# Reshaping a minibinder against a GIY-YIG domain-containing protein

Target sequence: MTNWYNFSEDLNLVPSTEGVYLLADTYHNVAYAGRADDLRKRLSEHPDPQNSCLRRKNIEYFAFEENSNSESRETELIDKYDPECNRT

Starting binder sequence: SVFKRVDKLMKEAGAKVGQILPESSPEEEERAAKEIKKIALKWLDKMIEVAKEDGELLAVVEEAKKNVEKAKITLDVQRTLRELPKKVAALQ

Backbone model:
Amino acid sequence: MTNWYNFSEDLNLVPSTEGVYLLADTYHNVAYAGRADDLRKRLSEHPDPQNSCLRRKNIEYFAFEENSNSESRETELIDKYDPECNRT
Amino acid sequence: SVFKRVDKLMKEAGAKVGQILPESSPEEEERAAKEIKKIALKWLDKMIEVAKEDGELLAVVEEAKKNVEKAKITLDVQRTLRELPKKVAALQ
Repeated sequence: MTNWYNFSEDLNLVPSTEGVYLLADTYHNVAYAGRADDLRKRLSEHPDPQNSCLRRKNIEYFAFEENSNSESRETELIDKYDPECNRT
Repeated sequence: SVFKRVDKLMKEAGAKVGQILPESSPEEEERAAKEIKKIALKWLDKMIEVAKEDGELLAVVEEAKKNVEKAKITLDVQRTLRELPKKVAALQ
């Protein structure tokens, strides 16, 4: 997992690869964990999220990890962080 | 104000704690839990020093310190720090 990047500045650093990502608020509290077949495409969409929980939060930061086993890794991150916006 | 100073410290604590990943192996998790607690307690002590003149704010931060001291896993520390800004905001 990378260190925290800022949505306002760092999206161009994200590779177009399969992996997992974390979204965090201004306190760096992890609000969401997800996976994508294309990290760059997926993270470019999150500044305008469809998830209502994420819309209500001030999401400023992301982190990512290139990982070809992204489904398994996403499950692990959800279990370990218990992110508020992954709950149903 | 004292609330702005504590808010800045909460953001700094989050930035440092956010570098510590939860781990799957028991040995790695034990190391991560010890490290996250050490960092969180350092920043909570700084918040207590700032908050000492505001009894309600001090009580909220001291409760968070007690909860971190009891924590056995990284997630319990992270949950405590996730809830702290909400509790501080409720005083305003």

Our target was a GIY-YIG domain-containing protein, or possibly one domain of it, from Candidatus Nealsonbacteria bacterium CG02_land_8_20_14_3_00_37_10. Every structure and binding effect you will meet here was computed, and none was measured.

The starting design, a 92-residue minibinder, met the site mainly through its first and fourth helices. The first lay against target Thr26, Tyr27 and His28 and reached on to Met1, Lys80 and Tyr81. The fourth touched target Tyr27, Asn29 and Tyr81 and formed salt bridges with Asp82 and Glu84. Each step made one change to the best design so far, which we will call the reference.

## Step 1: Pro85Asn

We began with Pro85Asn, which was predicted to bind worse than the starting design. The proline, in the binder's fourth helix, had rested against target Tyr27. The variant could not be placed reliably, so we can only infer that a polar amide replaced that ring-against-ring contact poorly.

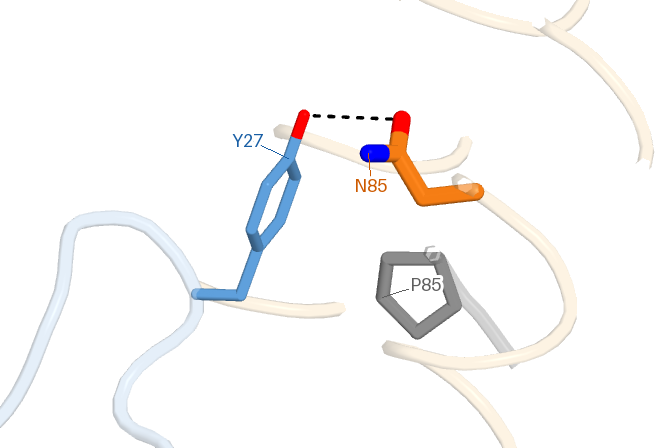
Pro85Asn beside target Tyr27, with the old side chain in gray, the new one in orange and the target in blue. Only one of the repeated predictions is pictured each time, with dashes for its possible hydrogen bonds; the text counts only contacts that most of the models share.

## Step 2: Gly14Pro

Gly14Pro, in the first helix, was expected to hurt binding. The glycine had only grazed target Tyr27 and His28, and no trustworthy arrangement emerged with proline. Added bulk or a distorted helix could have been responsible.

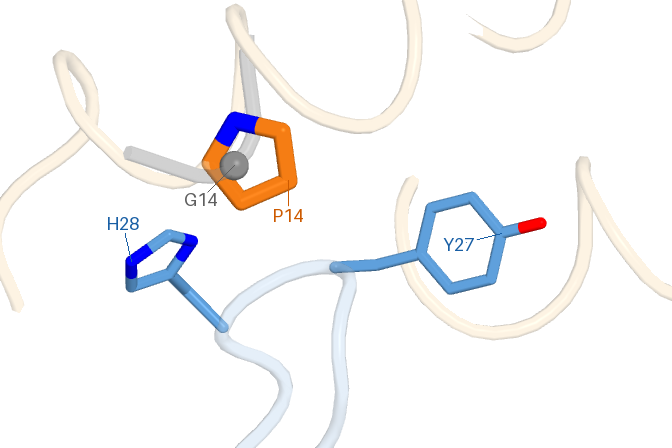
Gly14Pro near target Tyr27 and His28, with the variant laid onto the earlier design's pose.

## Step 3: Leu75Tyr

With Leu75Tyr, predicted affinity was lower. This fourth-helix leucine had sat against target Tyr81 and Asp82. The variant's placement was uncertain, but a broad, rigid ring may have fitted less easily than an aliphatic chain.

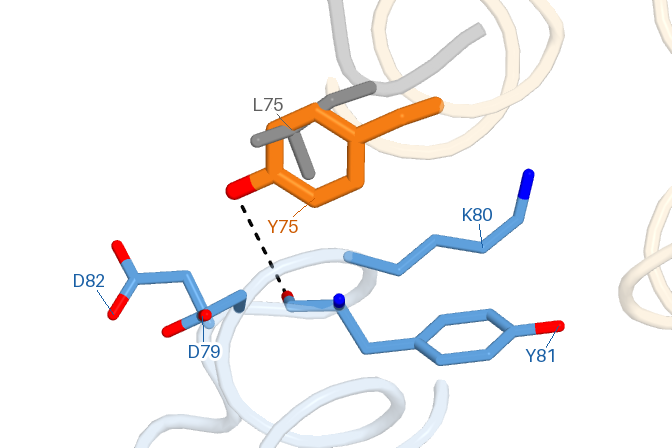
Leu75Tyr with target Asp79, Lys80, Tyr81 and Asp82.

## Step 4: Gly14Ser

Gly14Ser was predicted to diminish binding, and its complex could not be modelled with confidence. Both serine and proline had now fared worse than glycine, suggesting that the first helix left little room for a side chain where it passed target Tyr27 and His28.

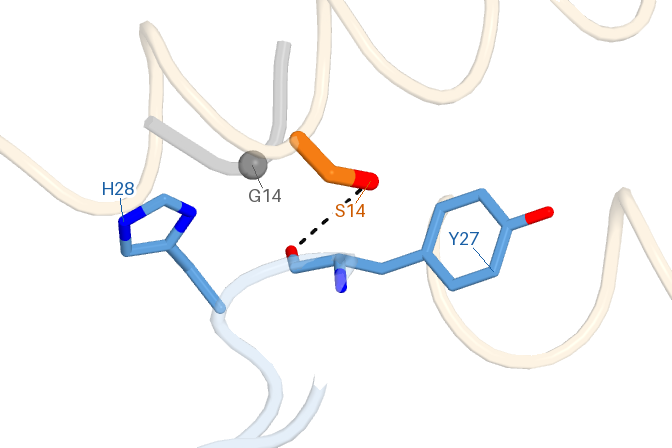
Gly14Ser beside target Tyr27 and His28.

## Step 5: Asp7Glu

Next came Asp7Glu, which was predicted to bind worse. The aspartate, early in the first helix, had both leaned on target Tyr27 and hydrogen-bonded to it. Glutamate kept the charge and added a methylene, perhaps disturbing that geometry, though no dependable structure was available to show it.

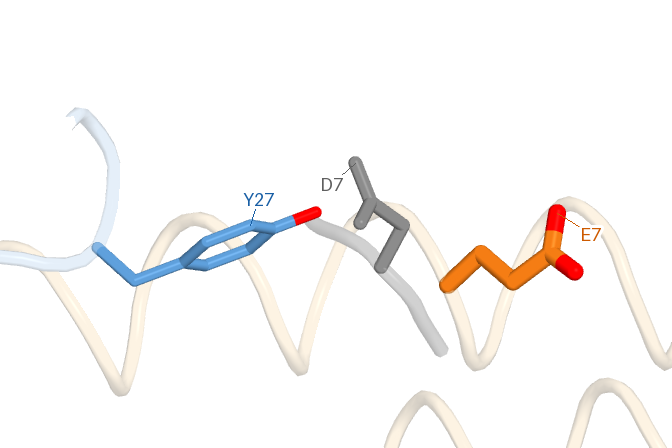
Asp7Glu next to target Tyr27.

## Step 6: Leu75Arg

Leu75Arg left predicted affinity about the same. Arginine lay against target Tyr81 and Asp82 as leucine had, plausibly because its flexible stem could adapt where tyrosine's ring could not. Elsewhere, binder Ala15 lost touch with target His28, and binder Leu21 with target Met1. Leucine stayed in the reference.

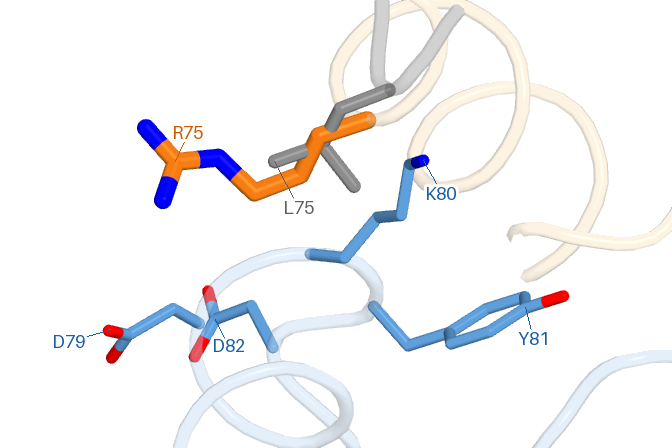
Leu75Arg with target Asp79, Lys80, Tyr81 and Asp82.

## Step 7: Lys11Tyr

Back in the first helix, Lys11Tyr was expected to hurt. Lysine had packed against target Thr26 and Tyr27, presumably through its hydrocarbon stem. The tyrosine variant had no convincing placement, and its ring may have been awkward to accommodate.

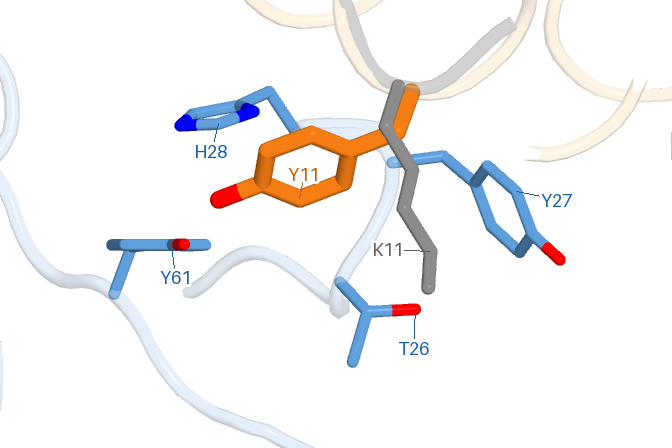
Lys11Tyr near target Thr26, Tyr27, His28 and Tyr61, with the variant laid onto the earlier design's pose.

## Step 8: Ala15Thr

Predicted affinity fell with Ala15Thr. Alanine's methyl group had reached from the first helix to target His28, whereas threonine's contacts remained uncertain. A larger, branched residue could have crowded the histidine or made the helix less stable.

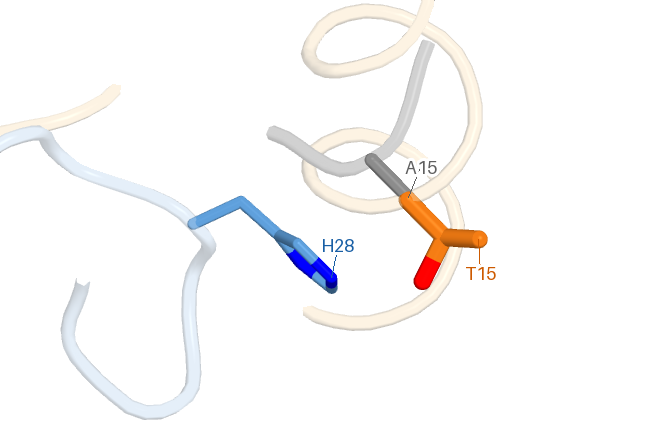
Ala15Thr beside target His28.

## Step 9: Lys11Phe

Lys11Phe was predicted to bind worse than the reference, still the starting design. No reliable complex emerged to show what replaced lysine's packing against target Thr26 and Tyr27. Since phenylalanine lacks tyrosine's hydroxyl, the ring itself seemed the likelier difficulty.

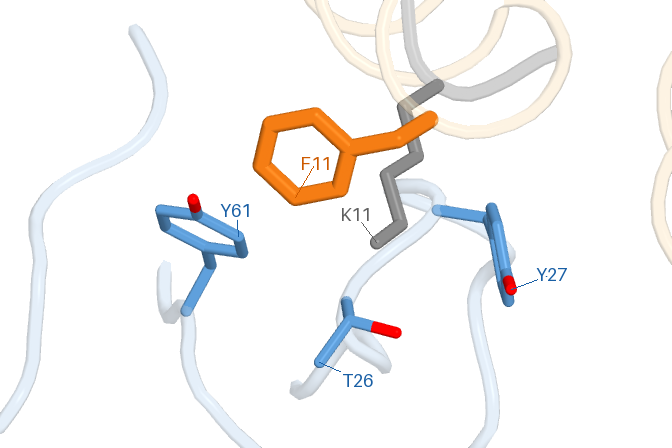
Lys11Phe with target Thr26, Tyr27 and Tyr61.

## Step 10: Lys11Ile

Lys11Ile was predicted to bind far better, and it became the reference. Isoleucine touched target Thr26 and Tyr27 just as lysine had, so the contacts alone did not explain the gain. A compact aliphatic group may have settled more snugly in this design, without the breadth of an aromatic ring.

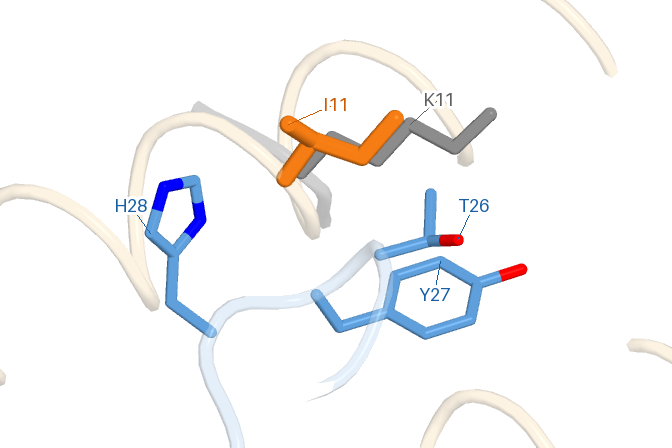
Lys11Ile with target Thr26, Tyr27 and His28.

## Step 11: Gly18Ala

Gly18Ala was predicted to boost binding greatly and was carried forward. This first-helix glycine had only brushed target Trp4. Alanine nestled against target Trp4 and His28 and made a backbone hydrogen bond to Trp4. A single methyl group probably filled a small gap, and alanine's preference for helices may also have steadied the backbone.

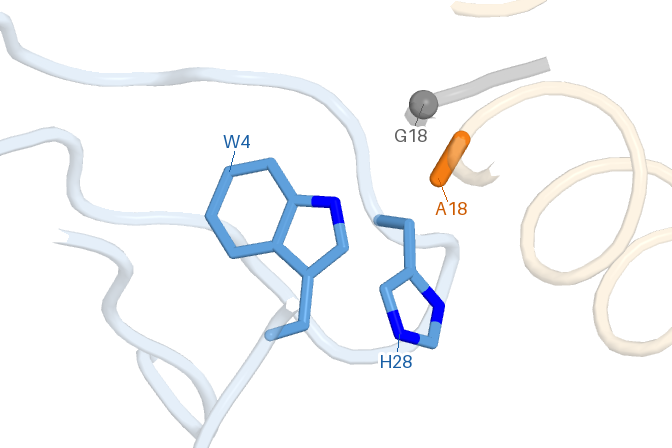
Gly18Ala beside target Trp4 and His28.

## Step 12: Pro22Leu

With Pro22Leu, predicted affinity was higher, giving us a new reference. Proline, near the end of the first helix, had contacted target Lys80 and Tyr81, while leucine lay against target Met1, Asn3 and Trp4.

The surroundings shifted too. Binder Leu21 now met target Tyr81, and binder Leu21 and Ser24 gained backbone hydrogen bonds to target Lys80 as binder Glu23 lost its own. Binder Ala18 gave up its hydrogen bond to target Trp4, and binder Arg82 its packing against target Asn29. The benefit may have come from both new hydrophobic contact and a backbone freed from proline's ring.

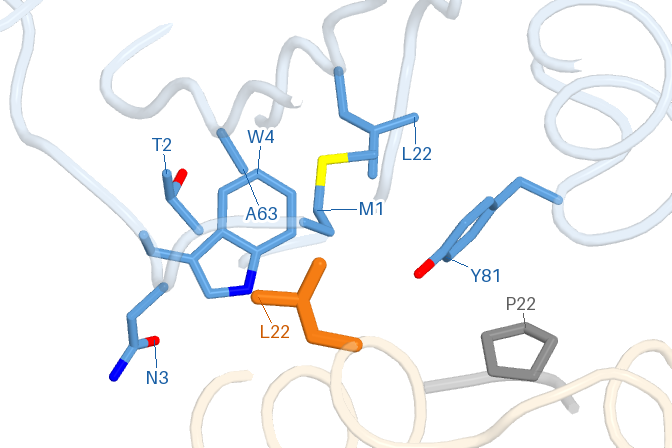
Binder Pro22Leu among target residues including Met1, Asn3, Trp4 and Tyr81, with the old binder laid onto the new pose.

## Step 13: Lys86Glu

Lys86Glu was expected neither to help nor to hurt, and was not kept. This fourth-helix lysine had formed a salt bridge with target Glu84 while sitting near the like charge of target Lys57. Glutamate reversed the arrangement, pairing with Lys57 while facing Glu84, so the effects plausibly cancelled. Nearby, binder Arg82 moved its packing from target Glu84 to Asn29, and binder Glu83 was no longer close to target Glu84.

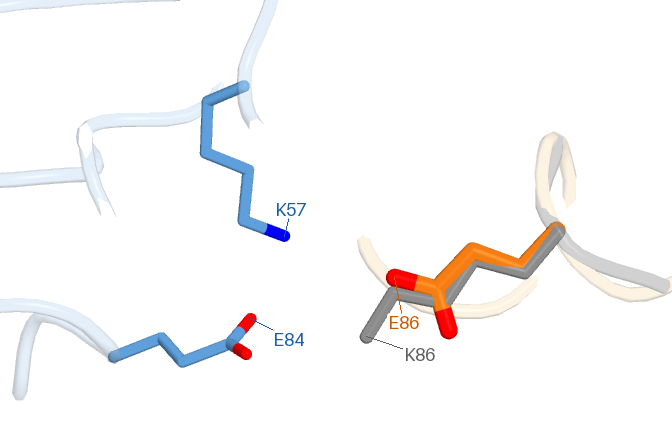
Lys86Glu with target Lys57 and Glu84.

## Step 14: Gln19Asp

Gln19Asp was predicted to bind about as well as the reference, which stood. In the first helix, glutamine had scarcely reached target Asn3, and aspartate merely skimmed target Trp4. There was probably little to gain or lose.

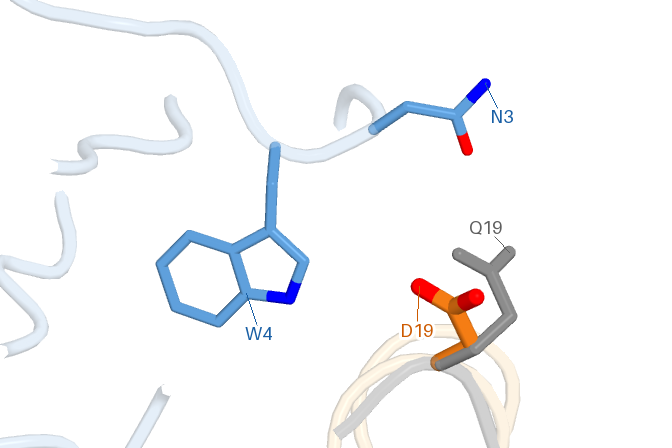
Gln19Asp near target Asn3 and Trp4.

## Step 15: Ile11Lys

The reversion Ile11Lys left predicted affinity essentially unchanged. Either residue rested against target Thr26 and Tyr27, and with lysine, binder Ala15 regained contact with target His28. Isoleucine stayed, but its earlier advantage apparently depended on context: with Ala18 and Leu22 in place, the binder may have relied less on position 11.

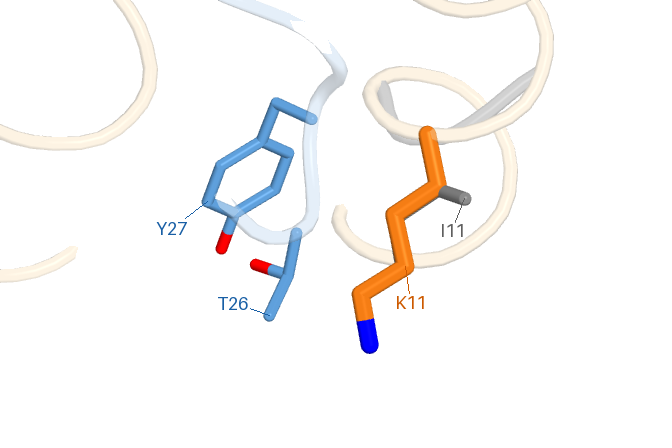
Ile11Lys beside target Thr26 and Tyr27.

## Step 16: Leu22Val

Leu22Val was predicted neither to boost nor to diminish binding, so leucine remained. Valine kept the contacts with target Met1, Asn3 and Trp4, and binder Ala18 recovered its backbone hydrogen bond to Trp4. This patch seemed to accept either aliphatic side chain.

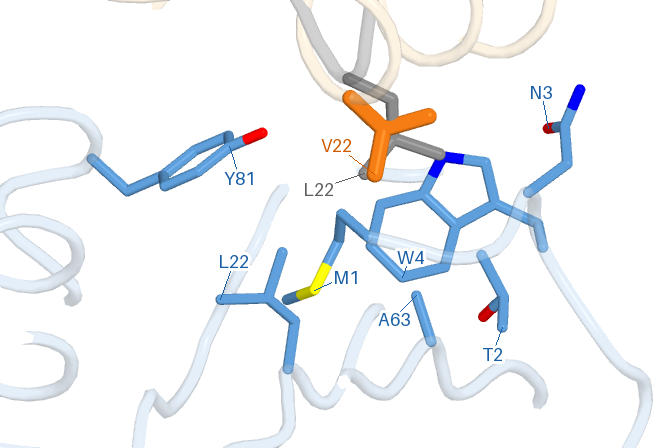
Binder Leu22Val among target residues including Met1, Asn3, Trp4 and Tyr81.

## Step 17: Glu83Trp

For Glu83Trp, predicted affinity was about the same, and the reference held. The change removed a fourth-helix negative charge near target Glu84, but tryptophan found no lasting partner. Binder Arg82 also traded its packing against target Glu84 for Asn29. The apparent repulsion may have cost little.

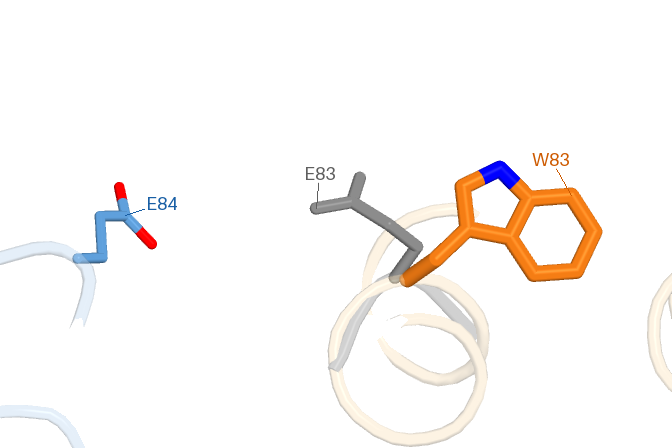
Glu83Trp near target Glu84.

## Step 18: Leu22Phe

Leu22Phe was expected to hurt binding and was set aside. Phenylalanine retained leucine's contacts with target Met1, Asn3 and Trp4 and also reached Ala63. Meanwhile, target His28 lost contact with binder Ala18 and met binder Ala15 instead. The larger ring may have nudged the helix out of its preferred position.

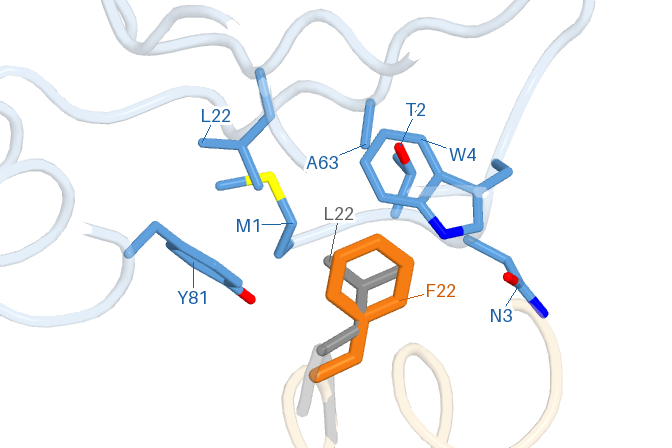
Binder Leu22Phe among target residues including Met1, Asn3, Trp4 and Ala63.

## Step 19: Asp7Tyr

Asp7Tyr was predicted to bind much like the reference and was not adopted. Tyrosine still lay against target Tyr27 but lacked aspartate's hydrogen bond, suggesting that the bond was dispensable here. Glutamate had been tried in the starting design, so the two replacements were not directly comparable.

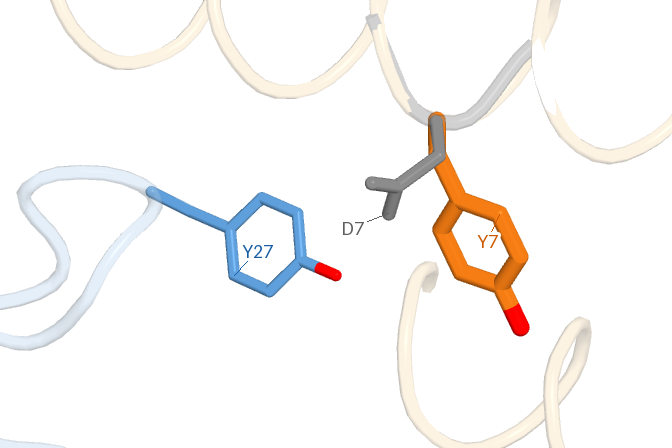
Asp7Tyr next to target Tyr27.

## The final design: Lys11Ile/Gly18Ala/Pro22Leu

The best design carried Lys11Ile/Gly18Ala/Pro22Leu, all in the first helix. It was predicted to bind far better than the start, and its interface was modelled with confidence.

Final binder sequence: SVFKRVDKLMIEAGAKVAQILLESSPEEEERAAKEIKKIALKWLDKMIEVAKEDGELLAVVEEAKKNVEKAKITLDVQRTLRELPKKVAALQ

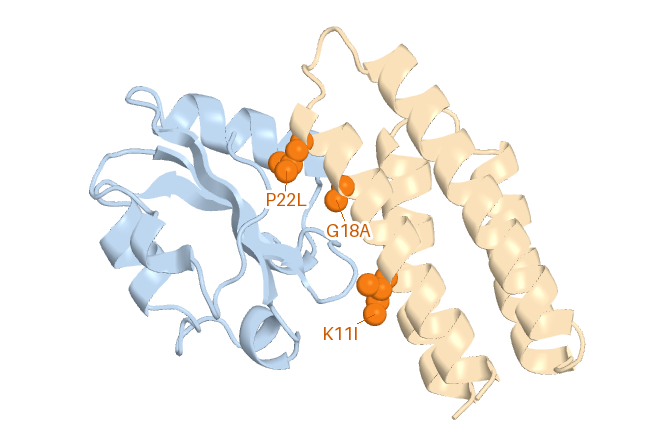
The whole final complex, with the target in pale blue, the binder in pale orange and the side chains of Lys11Ile/Gly18Ala/Pro22Leu as orange spheres.

So what did this target want from a binder? Along the first helix, the predictions favored modest nonpolar side chains: alanine at 18 against target His28, and leucine or valine at 22 against target Met1, Asn3 and Trp4. Isoleucine at 11 suited target Thr26 and Tyr27, although lysine served equally once the other changes were present.

The rest of the modelled interface was largely inherited. Binder Asp7, Met10 and Pro85 gathered around target Tyr27, while binder Leu21, Leu75 and Gln78 covered target Tyr81, with arginine also tolerated at 75. Binder Leu21, Ser24, Gln78 and Arg82 hydrogen-bonded to the target stretch from Lys80 to Asp82, and binder Arg79 formed a salt bridge with Asp82. The charge changes tried at binder positions 19, 83 and 86 made little predicted difference.

The predictions disfavored aromatic rings at binder positions 11, 22 and 75. In the starting design, they also disfavored serine or proline for Gly14, threonine for Ala15, asparagine for Pro85 and glutamate for Asp7. Overall, they favored keeping the closest approaches small and filling the neighbouring spaces with compact aliphatic groups.